# Fitting a minibinder to a Pandoraea heavy metal transporter

This site poses a problem of mixed chemistry. Its small alanines offer little hydrophobic surface, and around them lie acids, bases and a histidine. A binder has to cover the nonpolar patch while accommodating polar neighbours that are costly to strip of water.

The target is a heavy metal transporter from Pandoraea, possibly just one domain of it: MIGSRQKGYRSSGSPPDSPNLEPVGQLLKEYIMQVQVEGMSCGHCVKAVTRAITERDAAAKVNVDLGAGRVDVDSRLSPAEVTAAIADAGYTVKGTN

The starting minibinder has 86 residues: SVDEVIRIVERILREANIKDEDARNRARRAIAARRSGASDEEVYKAARPFAYAYLAVIDDGDLPPGVDPEAQRAKAERIMEIIRNR

Modelled complex:
Amino acid sequence: MIGSRQKGYRSSGSPPDSPNLEPVGQLLKEYIMQVQVEGMSCGHCVKAVTRAITERDAAAKVNVDLGAGRVDVDSRLSPAEVTAAIADAGYTVKGTN
Amino acid sequence: SVDEVIRIVERILREANIKDEDARNRARRAIAARRSGASDEEVYKAARPFAYAYLAVIDDGDLPPGVDPEAQRAKAERIMEIIRNR
Repeated sequence: MIGSRQKGYRSSGSPPDSPNLEPVGQLLKEYIMQVQVEGMSCGHCVKAVTRAITERDAAAKVNVDLGAGRVDVDSRLSPAEVTAAIADAGYTVKGTN
Repeated sequence: SVDEVIRIVERILREANIKDEDARNRARRAIAARRSGASDEEVYKAARPFAYAYLAVIDDGDLPPGVDPEAQRAKAERIMEIIRNR
């Protein structure tokens, strides 16, 4: 049973450092979105971004790294929803992981 | 209405003497968009970032002495309510 899964998955350009053959639930860090955000140089942007996200998901965990321009989001929101929330706060998303 | 949003933004600028440069610039952009005849949607897109920034200013306790933070929060939240219902 296992051989067909391995073959079908690795047929082109194998990324074996990805544990994607594993069931979900073991890689909780894969549920945390990392969002690159432009324009977060002001003293209040951490709270503005955090509020925009938590208004949409009150259980969200938000960490803002101002030096890196990165927002880490643990939330039920999709990357598109997080991007929209950050845009509503007036910041530009450069990319999501 | 967009006019009500801009009246609230203008009132905040008059009353709160916002020291935070970014928040002031956002307020001025929203007002300028309305005065230049931008669409209602463009005005709302400019005003929403101001409301978020201003709520952060209030939450940090960065209002001048004599400015009531709860009254100012109510104004910022009213802006967001108007935009949400539009």

All structures and outcomes here come from computation, and none has been checked by experiment. Mutations always refer to the binder. Each design is built on and compared with the incumbent, the best design so far.

## Helix 3 against the target's helical face

Should the binder carry Y52N, its predicted affinity will fall sharply. Binder Y52, on helix 3, lies across target R51, A52, E55, D88 and A89 and hydrogen bonds to E55. With asparagine, the model finds no reliable bound arrangement. A short polar amide probably cannot cover the surface that the ring does.

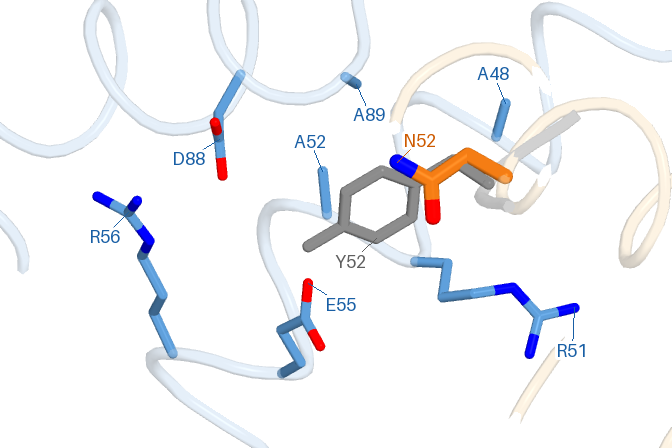
Y52N near target R51, A52, E55, D88 and A89, with the old side chain gray, the new one orange and target residues blue. These views use one predicted model apiece and draw its polar contacts as dashes; the text counts only contacts that most of the models share.

The R48Q/A56G/D60M variant is a drop, predicted to bind far worse and lacking a dependable pose. In the incumbent, binder R48 and D60 form salt bridges with target D88 and K47 respectively, while binder A56 nestles against target H44, K47 and A48. The mutations remove both charges and put a flexible glycine in helix 3. Any of these could be responsible.

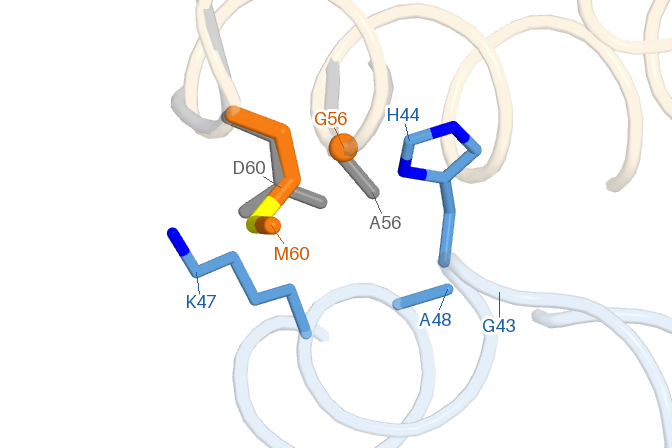
D60M and A56G, laid onto the incumbent's pose, near target H44, K47 and A48.

The verdict on Y52H is greatly reduced binding in the model, with no convincing complex. Histidine keeps an aromatic ring, but a smaller and more polar one, which seems a poor cover for target A52 and A89.

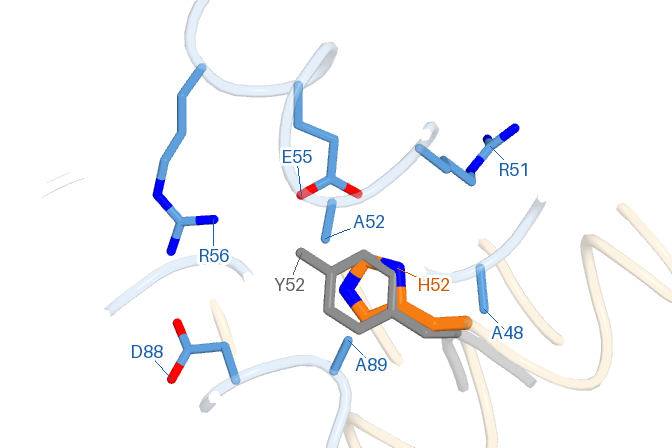
Y52H near target R51, A52, E55, D88 and A89.

Once R48F is in place, the binder is expected to bind much more loosely, and its placement becomes uncertain. Phenylalanine offers bulk but cannot replace the arginine's salt bridge to target D88. A rigid, nonpolar ring is plausibly a bad neighbour for that carboxylate.

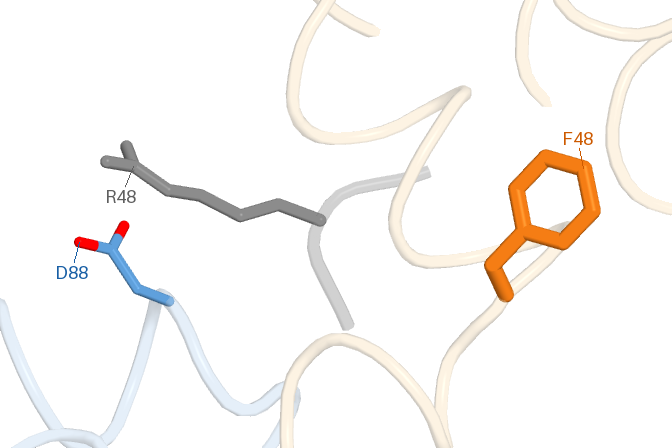
R48F, laid onto the incumbent's pose, beside target D88.

## Around target E55 and R51

Should the binder carry A51R, its predicted affinity will rise. Binder A51, on helix 3, has no consistent contact with the target, whereas arginine reaches target E55 and forms a salt bridge. Binder Y52 stops packing against E55 but keeps its hydrogen bond, and the new charge pair apparently outweighs that loss. This design becomes the incumbent.

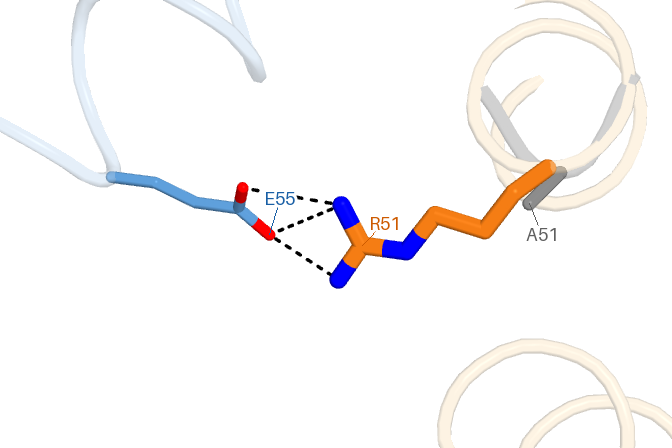
A51R beside target E55.

The R48E/L55I/D59I variant is another to weigh as a group: it is predicted to bind far worse and cannot be placed reliably. Binder R48 rests against target D88, so glutamate would bring like charges together. Binder L55 packs against target R51, and binder D59 forms a salt bridge with it that isoleucine cannot make. The individual costs are unresolved.

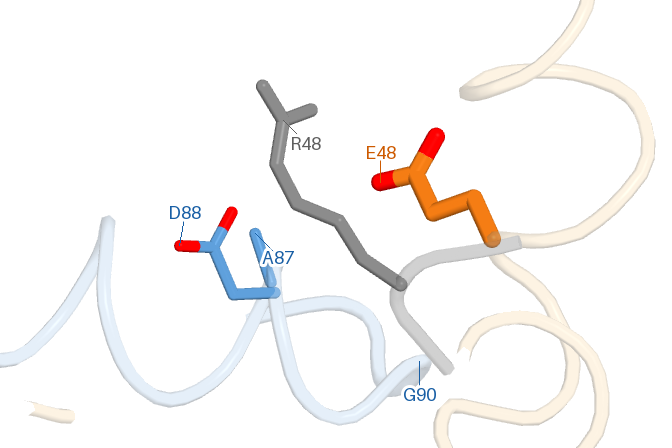
R48E, laid onto the incumbent's pose, near target A87, D88 and G90.

The verdict on D59T is much weaker predicted binding, without a trustworthy pose. Here the aspartate that pairs with target R51 is changed alone. Threonine is neutral and less comfortable in a helix, and the lost charge pair is a likely reason for the decline.

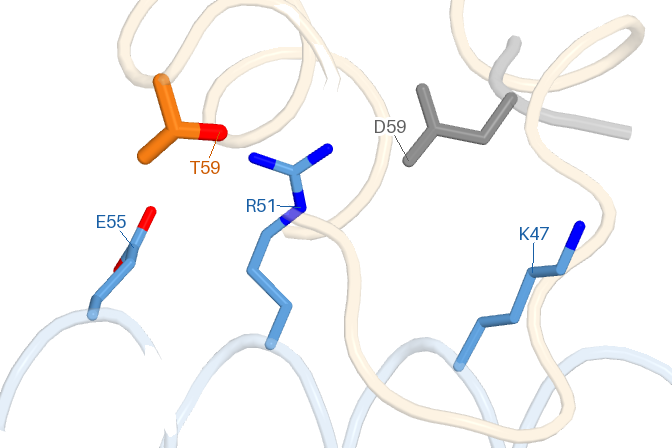
D59T, laid onto the incumbent's pose, near target K47, R51 and E55.

Once A56S is introduced, the modelled binder holds the target far more loosely. Binder A56 packs against target H44 and K47. Serine keeps the H44 contact, loses K47 and gains a hydrogen bond to target R51. An extra hydrogen bond is no guarantee of improvement: desolvating a hydroxyl in this close spot may cost more than the bond returns.

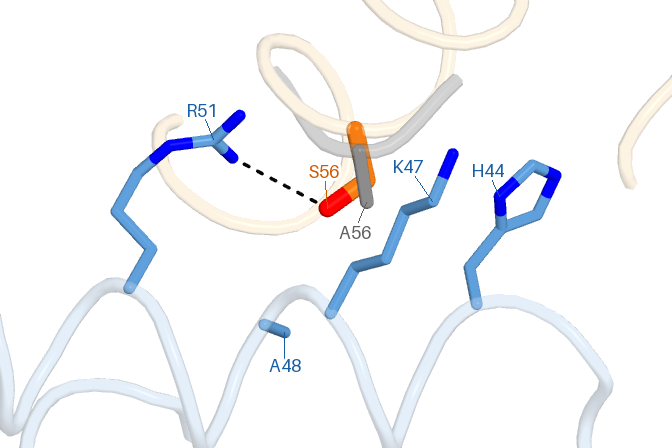
A56S among target H44, K47, A48 and R51.

## Between the Y91 loop and H44

Should the binder carry R26T/Y52D/V57Q, its computed affinity will fall steeply, leaving no credible pose. Binder R26, on helix 2, hydrogen bonds to target Y91 and the backbone of A89, probably beyond threonine's reach. Y52D swaps the ring for an acid near target E55 and D88, and V57Q makes a nonpolar contact with target H44 polar. All are plausible culprits.

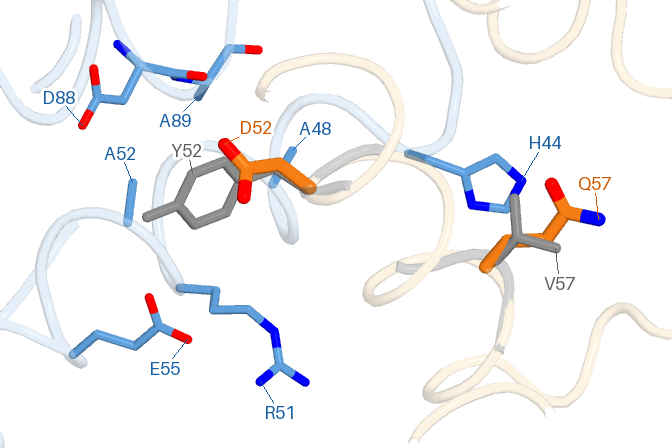
Y52D and V57Q, laid onto the incumbent's pose, near target H44, A52, E55, D88 and A89.

The P49N/R51A/L55M variant is a drop, with far worse binding predicted. Binder P49 touches target A89 and G90, but asparagine keeps only G90. Alanine at binder 51 gives up the salt bridge to target E55, while methionine at binder 55 still packs against target R51. Binder A56 picks up target A48, evidently too little compensation. Undoing A51R probably contributes, though it need not explain the whole loss.

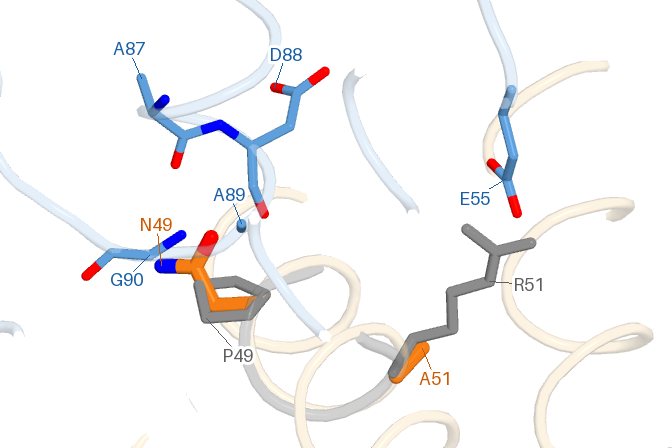
P49N and R51A near target E55, A89 and G90.

The verdict on R51N is a large loss of predicted binding, with no settled pose. Asparagine is too short and lacks the charge to replace the binder arginine's bridge to target E55. The starting design docks with alanine here, so asparagine's poor fit to a helix may add to the damage.

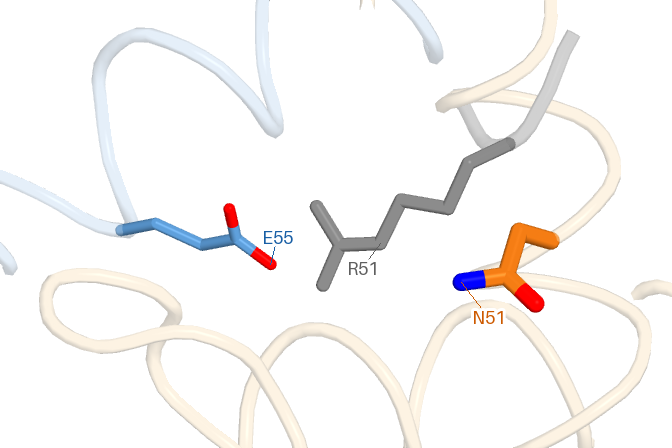
R51N, laid onto the incumbent's pose, beside target E55.

Once R26Y is made, the binder is predicted to bind more loosely. The arginine's hydrogen bonds to target Y91 and the A89 backbone give way to packing and a backbone hydrogen bond at target G90. Binder D22 takes over hydrogen bonding to Y91. The loop stays engaged, but the long, flexible arginine seems to suit it better.

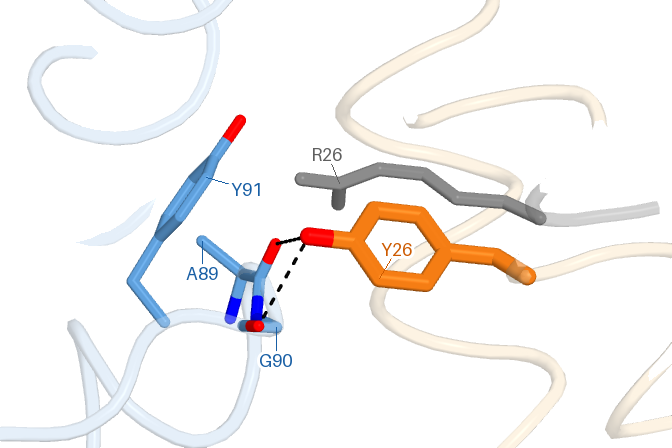
R26Y near target A89, G90 and Y91.

Should the binder carry R48K, its predicted affinity will rise. In the current incumbent, binder R48 packs against target D88 but no longer makes the salt bridge seen at the start. Lysine does both, perhaps because its compact charged tip is easier to position. Although binder D62 loses its hydrogen bond to target H44, this design is the new incumbent.

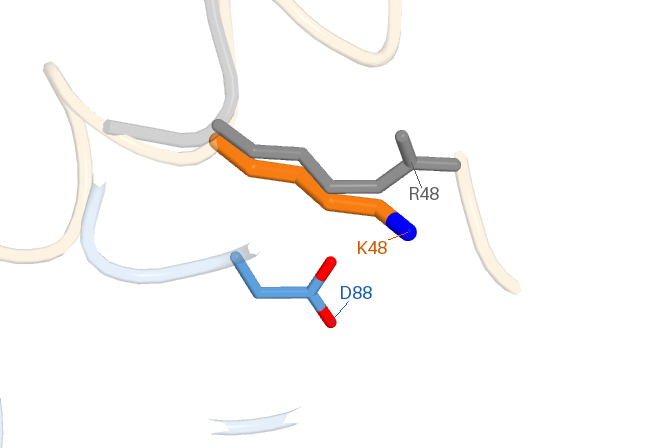
R48K beside target D88.

The A53M/D60S/A71V variant is a keeper, predicted to bind better. Binder A53 only grazes target A48, whereas methionine reaches across to pack against target H44. Serine at binder 60 surrenders the aspartate's hydrogen bond to H44 and salt bridge to target K47, while position 71, on binder helix 4, has no lasting target contact either way. Binder A56 gains packing against K47, and binder D62 recovers its bond to H44. Better cover of the histidine may explain the gain, but no mutation is isolated. All three carry forward.

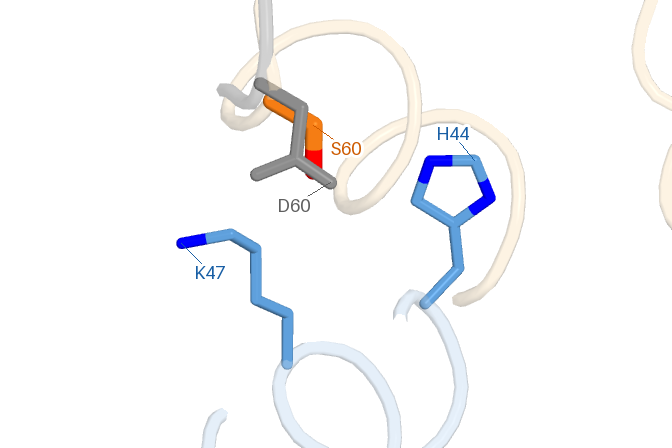
D60S beside target H44 and K47.

## The middle of helix 3 and the H44 edge

The verdict on Y52H in this newer background is much reduced predicted binding. This time there is a pose to inspect. Histidine still touches target A52, D88 and A89, but loses the tyrosine's contacts with target A48, R51 and E55, including the hydrogen bond. The smaller ring appears to leave part of the patch uncovered.

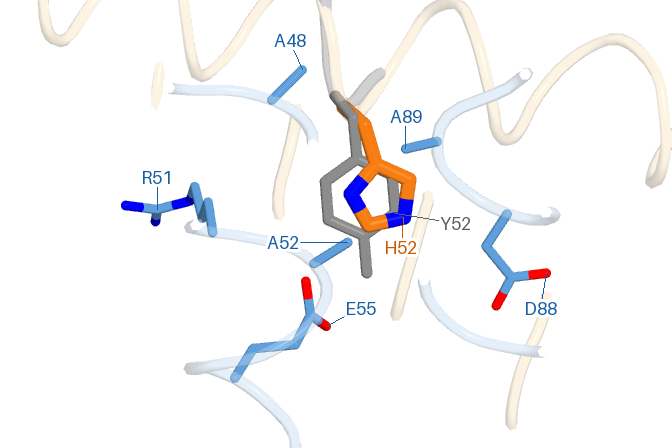
Y52H among target A48, R51, A52, E55, D88 and A89.

Once Y52K is installed, the binder is expected to bind far more loosely, and no reliable complex emerges. Target E55 and D88 might seem to invite a positive charge, but lysine lacks the ring's flat face and would probably bring its charge against the target's alanines.

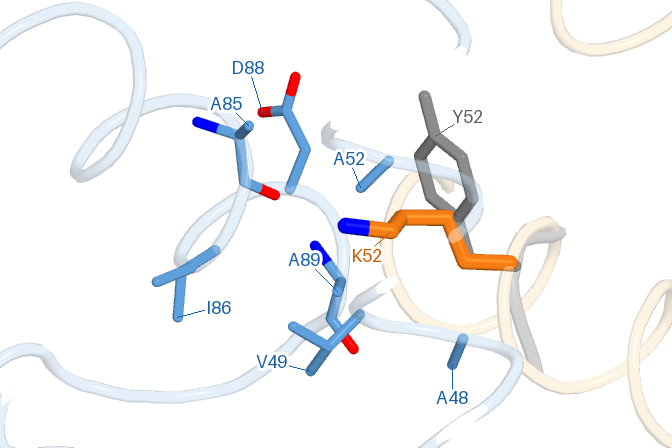
Y52K, laid onto the incumbent's pose, near target A48, A52, D88 and A89.

Should the binder carry L55V, its predicted affinity will hold roughly steady. Valine packs against target R51 as leucine does, suggesting some freedom in size here. The salt bridge from binder E77 to that arginine disappears without an evident net cost. The incumbent keeps leucine.

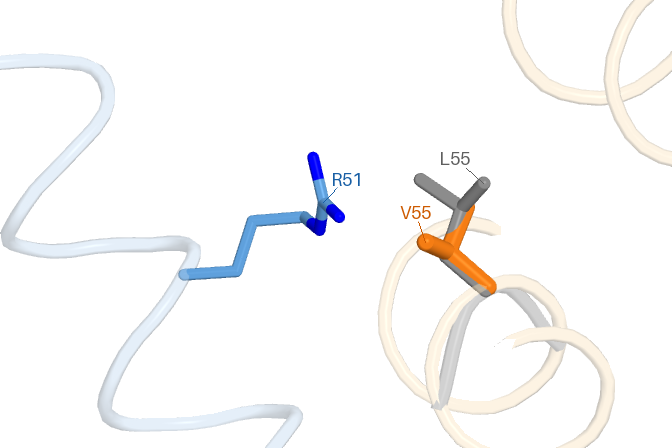
L55V beside target R51.

The Y52F variant brings no real gain or loss in predicted binding. Phenylalanine gives up the hydrogen bond to target E55 and the contact with target A48, yet still covers target R51, A52, E55, D88 and A89. Set beside the other substitutions here, this suggests that the large hydrophobic ring matters much more than the hydroxyl. Tyrosine stays.

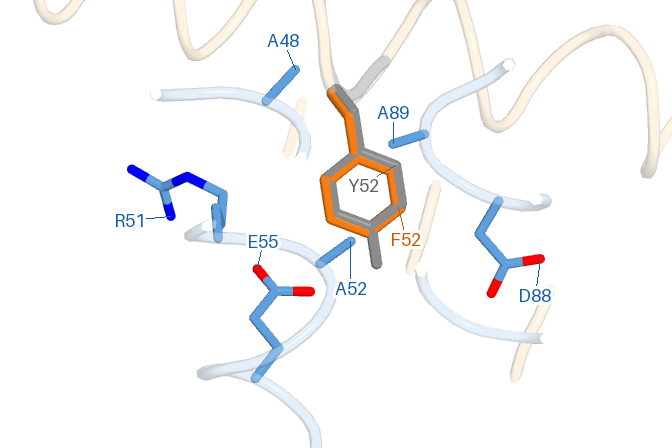
Y52F among target A48, R51, A52, E55, D88 and A89.

The verdict on D20N/D22N/A56L is far weaker modelled binding, with the pose left in doubt. Binder D20, in a loop, hydrogen bonds to target H44, while binder D22 only brushes target C42 and Y91. Leucine may be too big for the space binder A56 occupies against target H44, K47 and A48, but neutralizing the aspartates could also contribute.

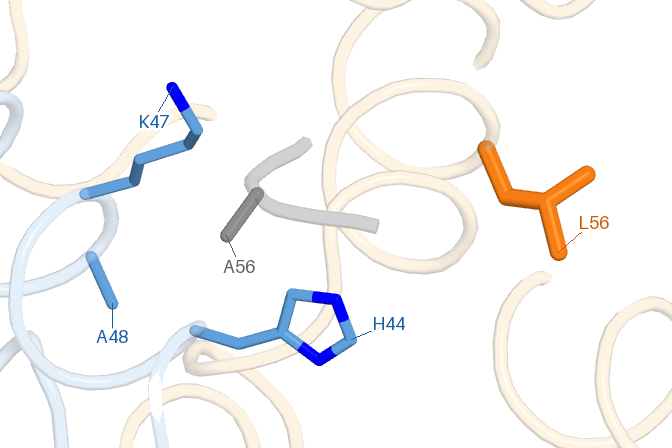
A56L, laid onto the incumbent's pose, near target H44, K47 and A48.

## The whole interface

The best design overall combines R48K/A51R/A53M/D60S/A71V. It has a confidently modelled interface and is predicted to bind far better than the start.

Its sequence is: SVDEVIRIVERILREANIKDEDARNRARRAIAARRSGASDEEVYKAAKPFRYMYLAVIDSGDLPPGVDPEVQRAKAERIMEIIRNR

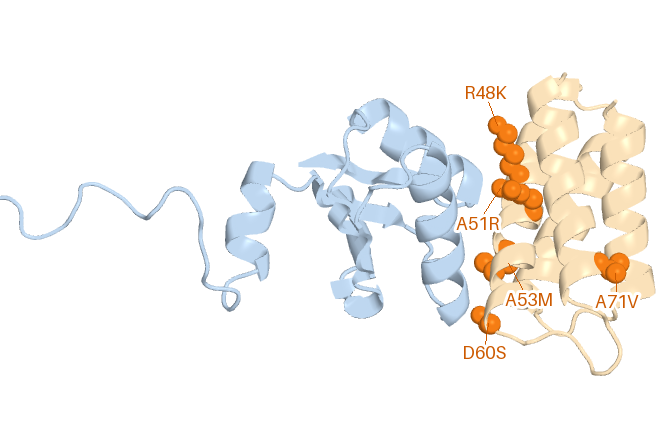
The final complex, with the target pale blue, the binder pale orange and side chains that differ from the start as orange spheres.

The predictions favor an interface carried by binder helix 3, with tyrosine or phenylalanine at position 52 covering the patch around target A52 and A89. Around that ring they favor complementary charges: binder K48 for target D88, binder R51 for target E55, and binder D59 for target R51. Binder R84 and E77, on helix 4, also pair with target E55 and R51 respectively, though neither is mutated here.

At one end, the models prefer arginine to tyrosine at binder 26 for hydrogen bonding to the target's Y91 loop. At the other, target H44 receives nonpolar cover from binder M53, A56 and V57 and hydrogen bonds from binder D20 and D62. Binder 56 appears to need a small nonpolar side chain, while binder 55 accepts leucine or valine.

The changes to avoid, according to these predictions, are smaller polar or charged replacements for the ring at binder 52, a hydroxyl at binder 56, and loss of the charges at binder 48, 51 or 59.